Q: The target is a DUF4160 domain-containing protein: MGLLKFDGVLFVVYSNDHLPRHVHGYLGETEAIADLCRDGSITLADRKDAIRPSNAKRSDVKNILDAAALRFEELVALWEKMHGKT

The starting nanobody, numbered sequentially rather than by an antibody scheme, is: EVQLVESGGGLVQPGGSLRLSCAASGFSFDLRIMSWVRQAPGKGLEWIGRILLTGITYYNPSLKSLVTISRDNSKNTLYLQMNSLRAEDTATYYCATGGPIGGRRKEKNYWGQGTTVTVSS

Folding the sequences together gives this model.
Amino acid sequence: MGLLKFDGVLFVVYSNDHLPRHVHGYLGETEAIADLCRDGSITLADRKDAIRPSNAKRSDVKNILDAAALRFEELVALWEKMHGKT
Amino acid sequence: EVQLVESGGGLVQPGGSLRLSCAASGFSFDLRIMSWVRQAPGKGLEWIGRILLTGITYYNPSLKSLVTISRDNSKNTLYLQMNSLRAEDTATYYCATGGPIGGRRKEKNYWGQGTTVTVSS
């Protein structure tokens, strides 16, 4: 797996995962799964388990997603290191 | 059903100011990066800027001194403040989900129908 820490968020890219390109962000007890969109944007993954726990603070989710957006190019590079160019 | 509806366009004199609004529905507005884009008559699309979920903004450098993007997540509304308007700012202004325009489009990016701003004496 690949790791990146930024602004209190731990980002994880798992080596055995699928498209679309995504990262797992951890902030305290909160996990959010973020898609790395081709237009340089970040969106919450379209999965029912994209936020854990289900009652996580929405502010933590927003902070994870914005941290991912601020480090977008590094996260794409990490994804490509783990999965090859997509 | 996703909707983005721009408003606040109209006729304004050179040197004037105008605030555009974009009302969003049908998606989690507070969890989407948002952009403003414009298209002058007979021209291509020009990206104005984007705003992140917590209010961090990025602007087209050529427009940075003229525009301010803000959002009110409690009202699902995106704003564009424009100042010191010039004739070349005449365009249709669109709000959109996602990042900067260029190269690629994705199915999940949504666009409004636009609001027209005319800057004329």

A: The structures and binding effects are all computed, not measured, and may be mistaken.

Q: Would the variant with T to N at position 54 be predicted to bind better or worse than the starting design?

A: Far worse. In the binder's CDR2, T54 rests against target K62 and D66 and hydrogen bonds to D66 through both backbone and side chain. With asparagine there is no reliable model of the complex, so the cause is unclear. The starting design remains the running best.

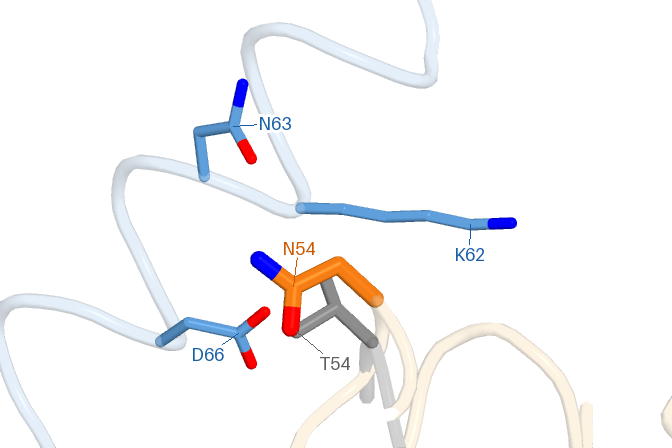
T to N at position 54 near target K62, N63 and D66, with the old side chain gray, the new one orange and target residues blue. In every panel, a dashed line is a polar contact in that particular model; the text goes by what most predictions agree on, which may be fewer bonds.

Q: How does D to T at position 30 stack up against the running best on predicted binding?

A: Far behind it. D30 in CDR1 forms salt bridges with target R58 and K62. Threonine has no charge to offer this basic pair, which may be why the variant cannot be placed with confidence.

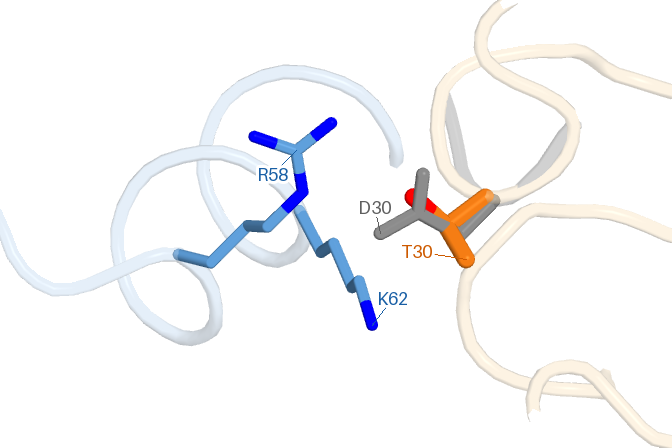
D to T at position 30, overlaid on the earlier pose, with target R58 and K62.

Q: Should D to S at position 30 bind worse than the running best?

A: Yes, it is predicted to be far worse, again without a dependable pose. Two different neutral hydroxyl side chains now fail here, suggesting that the negative charge matters. The binder keeps D30.

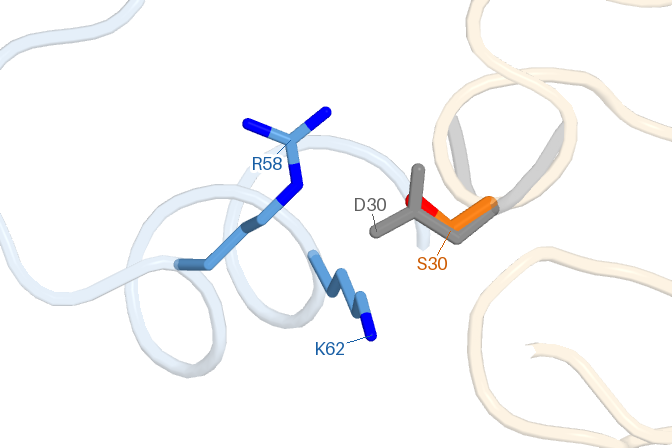
D to S at position 30, overlaid on the earlier pose, with target R58 and K62.

Q: Does the variant with K to S at position 108 bind less or more avidly?

A: More avidly, by prediction, and it becomes the running best. Neither residue at this CDR3 position keeps in touch with the target. Elsewhere, binder D30 loses its packing against target R58, as does binder K106 against target R38, so the contacts don't explain the gain.

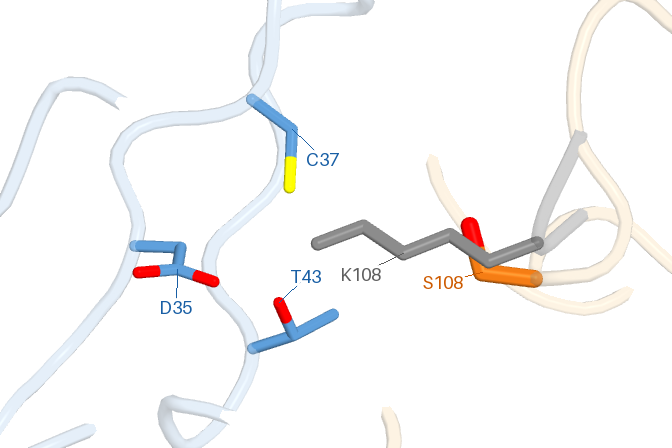
K to S at position 108, with target D35, C37 and T43.

Q: True or false: relative to the running best, G to N at position 55 would favor binding.

A: False; predicted binding is about the same. G55 in CDR2 only grazes target D66, and asparagine makes no lasting contact. Binder L52 loses its contact with target A69, and binder G99 its backbone hydrogen bond to target D39, at no evident cost. Glycine stays.

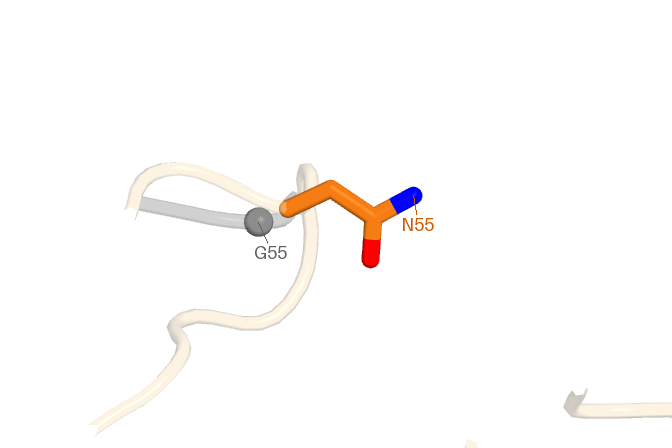
G to N at position 55, with no target residue near enough to show.

Q: True or false: L to V at position 31 would cost the binder some of its binding.

A: True, and the predicted loss is large. L31 in CDR1 lies against target R58 and K62, whose long side chains offer nonpolar surface as well as charge. Valine gives no trustworthy pose, perhaps because it is too short to reach them. Leucine stays.

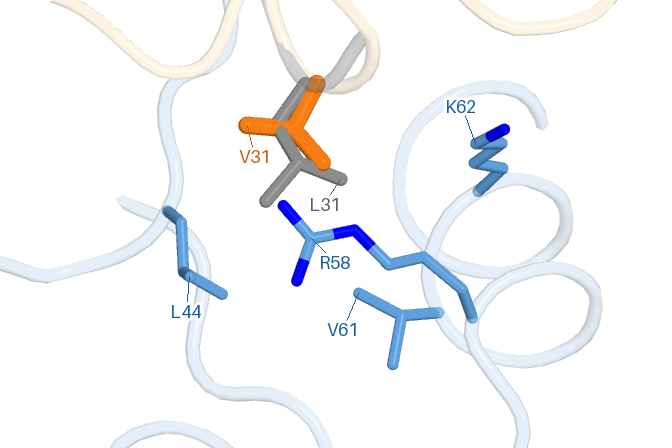
L to V at position 31, overlaid on the earlier pose, with target L44, R58, V61 and K62.

Q: Would I to S at position 33 bind better or worse than the running best?

A: Worse, in the prediction, so it is dropped. I33 in CDR1 packs against I42 on a target strand, whereas serine just brushes target S41. Binder L52 and Y58 also lose contact with target L70, so removing this hydrophobic bulk may loosen the wider interface.

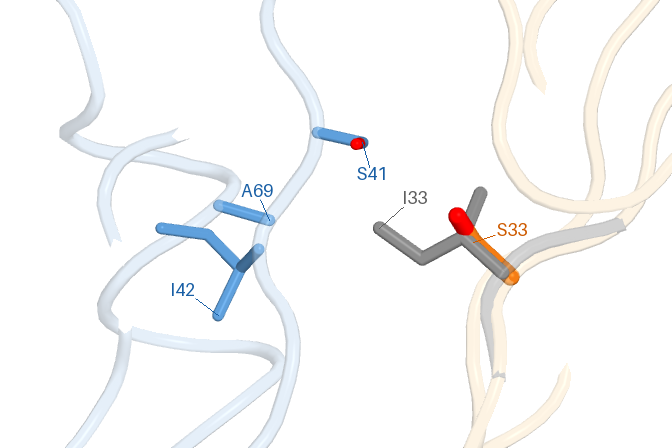
I to S at position 33, with target S41, I42 and A69.

Q: How does G to S at position 99 stack up on predicted binding?

A: Ahead, and it joins S108 in the running best. Both residues at this CDR3 position make a backbone hydrogen bond to target D39, while binder I33 gains contact with target S41. Serine is less flexible than glycine and might steady the loop, though that is an inference.

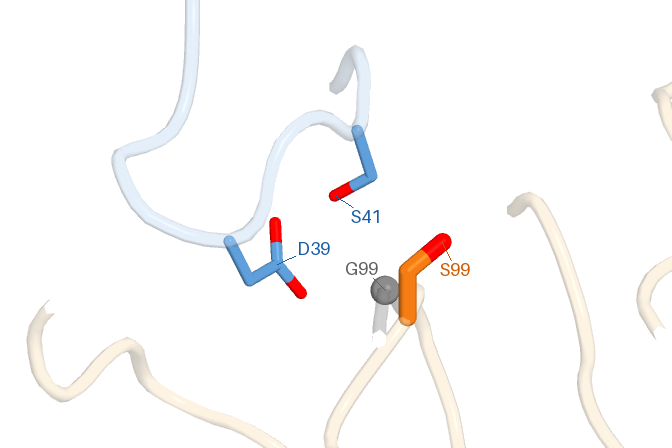
G to S at position 99, with target D39 and S41.

Q: In deciding what to keep, should we expect S to T at position 28 to bind worse?

A: No, it is predicted to be about the same, and serine stays. Either residue at this CDR1 position merely skims target R58, so the extra methyl group seems to add little.

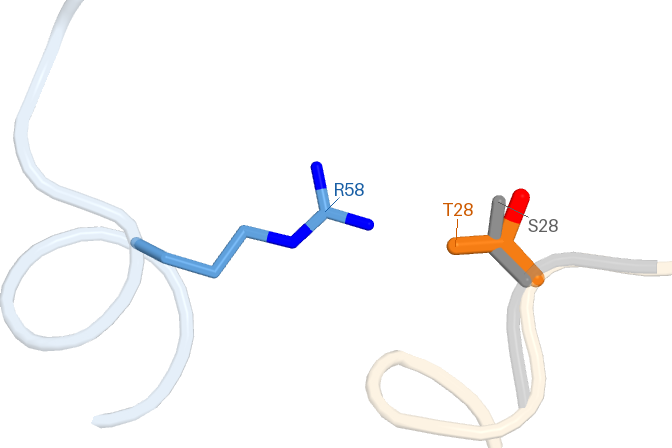
S to T at position 28, with target R58.

Q: Does N to D at position 109 make the binder hold the target less or more avidly?

A: Much less avidly, as modelled. N109 in CDR3 hydrogen bonds to target D39. Aspartate has a similar shape but lacks the amide donor and puts a negative charge beside another, probably turning attraction into repulsion. Asparagine stays.

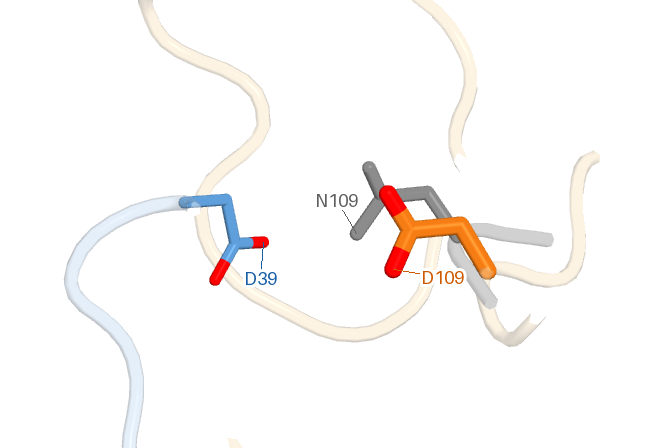
N to D at position 109, with target D39.

Q: True or false: R to E at position 104 would favor binding.

A: False; computed binding is essentially unaffected. R104 in CDR3 leans on target R38. Glutamate could in principle pair with that arginine, but it makes no stable target contact. Binder L31 picks up contact with target K62, and the running best is unchanged.

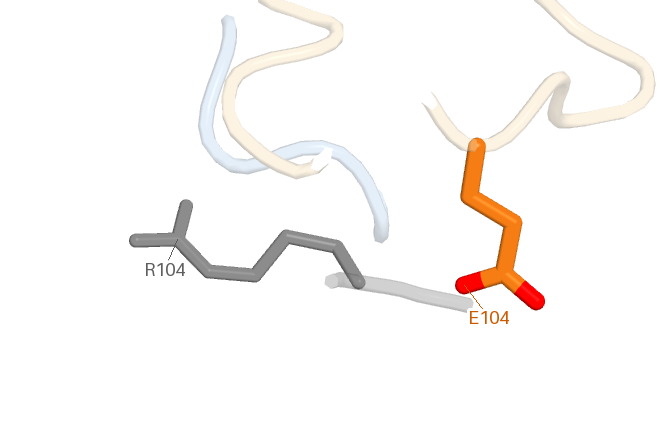
R to E at position 104, with the old binder overlaid on the new pose and no target residue near enough to show.

Q: True or false: L to P at position 53 would cost the binder some binding.

A: True, a great deal is predicted to go. L53 in CDR2 sits against K62 and L65 on the target helix, and its backbone hydrogen bonds to target D66. Proline has no backbone NH, offers less reach and constrains the loop, any of which could explain why no convincing pose emerges. Leucine stays.

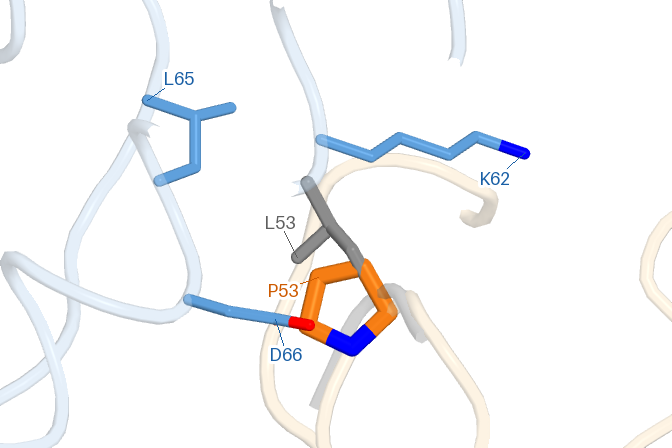
L to P at position 53, with target K62, L65 and D66.

Q: With S99 now in the binder, would I to S at position 33 bind better or worse than the running best?

A: Far worse, by prediction. Binder I33 now packs against both S41 and I42 of the target, and with serine the complex cannot be modelled reliably. Losses in both backgrounds suggest that this site needs hydrophobic bulk, and isoleucine stays.

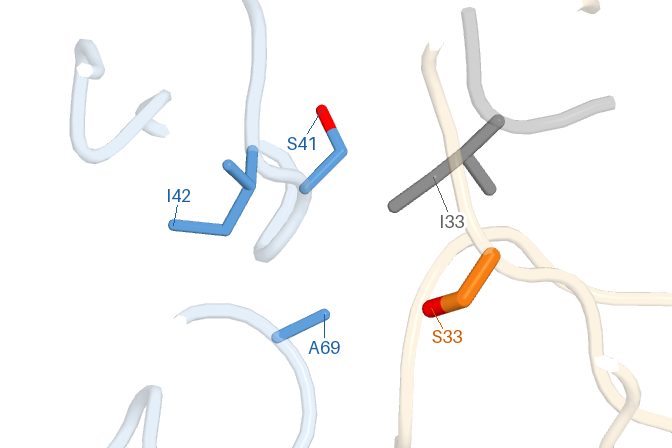
I to S at position 33, with target S41, I42 and A69.

Q: How does T to L at position 54 compare on predicted binding?

A: Roughly level, so threonine stays. Leucine gives up the side-chain hydrogen bond to target D66 but keeps the backbone one, and packs against target N63 as well as K62 and D66. Binder L31 also gains contact with target K62. The hydroxyl thus looks dispensable, and its loss alone cannot explain the asparagine result. The nonpolar surface that threonine and leucine share may matter more.

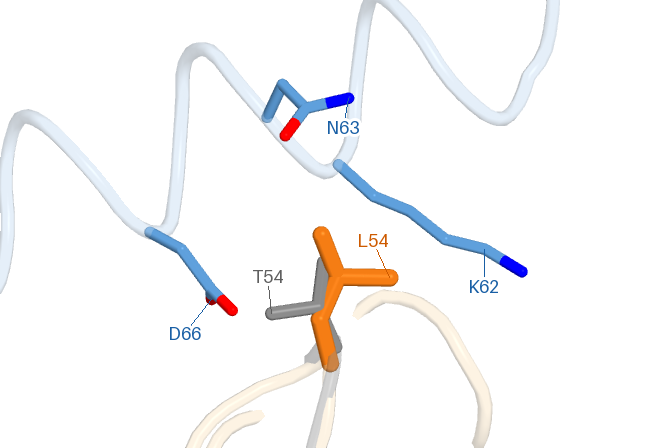
T to L at position 54, with target K62, N63 and D66.

Q: Should E to G at position 107 bind worse than the running best?

A: No, it is expected to bind about as well. Neither residue at this CDR3 position engages the target consistently, which fits the lack of effect. The edit is not carried forward.

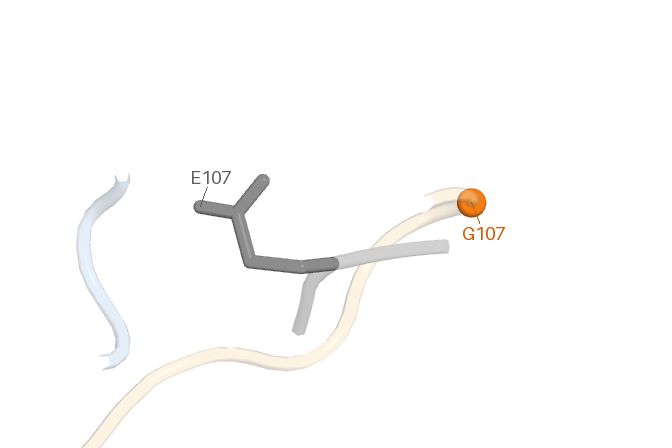
E to G at position 107, with the old binder overlaid on the new pose and no target residue near enough to show.

Q: Does the variant with Y to N at position 58 bind less or more avidly?

A: More avidly, as predicted, making it the running best. Binder Y58 in CDR2 has only a glancing contact with target L70, and asparagine has no persistent contact. Binder L31 gains packing against target K62, but that also happens in variants that come out level, so the contacts leave the gain unexplained.

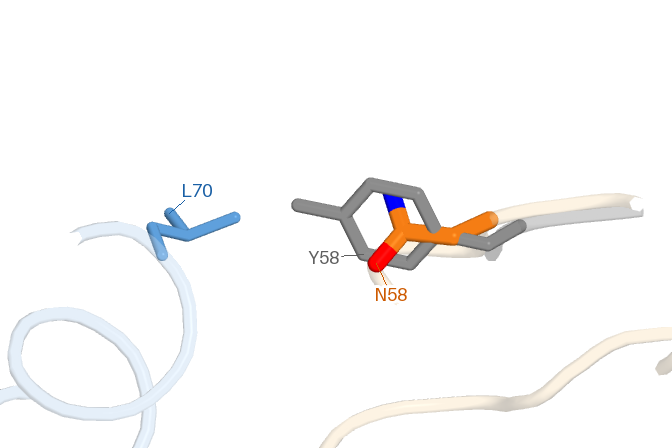
Y to N at position 58, with target L70.

Q: Which design is best overall?

A: The one combining K to S at position 108, G to S at position 99 and Y to N at position 58. It is predicted to bind far better than the start, with a confidently modelled interface. Its sequence is: EVQLVESGGGLVQPGGSLRLSCAASGFSFDLRIMSWVRQAPGKGLEWIGRILLTGITNYNPSLKSLVTISRDNSKNTLYLQMNSLRAEDTATYYCATGSPIGGRRKESNYWGQGTTVTVSS

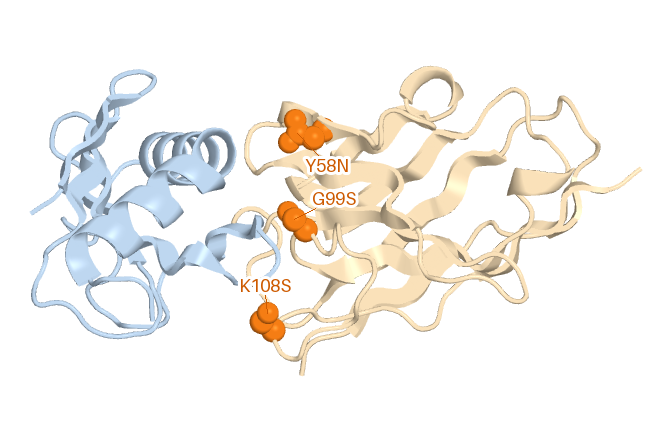
The whole final complex, with the target pale blue, the binder pale orange and the side chains that differ from the start as orange spheres.

Q: What does this target want from a binder?

A: Along the target helix, the predictions favor a negative charge at binder position 30 and leucine at 31, both facing target R58 and K62. Binder L52, L53 and I56 supply hydrophobic cover for target L65, A69 and L70, while the backbone at 53 and 54 hydrogen bonds to target D66. Either threonine or leucine suits 54.

At the target's strand and loop, they favor binder R32 against target T43 and a hydrophobic side chain at 33 against target I42. Target D39 takes hydrogen bonds from the backbone of binder S99 and from the neutral N109. Serine at binder position 108 and asparagine at 58 are also preferred, though neither holds a steady contact, and the edits at 28, 55, 104 and 107 make little difference.

The predictions argue against removing the binder's charge at 30, shrinking 31 or 33, and placing proline at 53, asparagine at 54 or an acid at 109.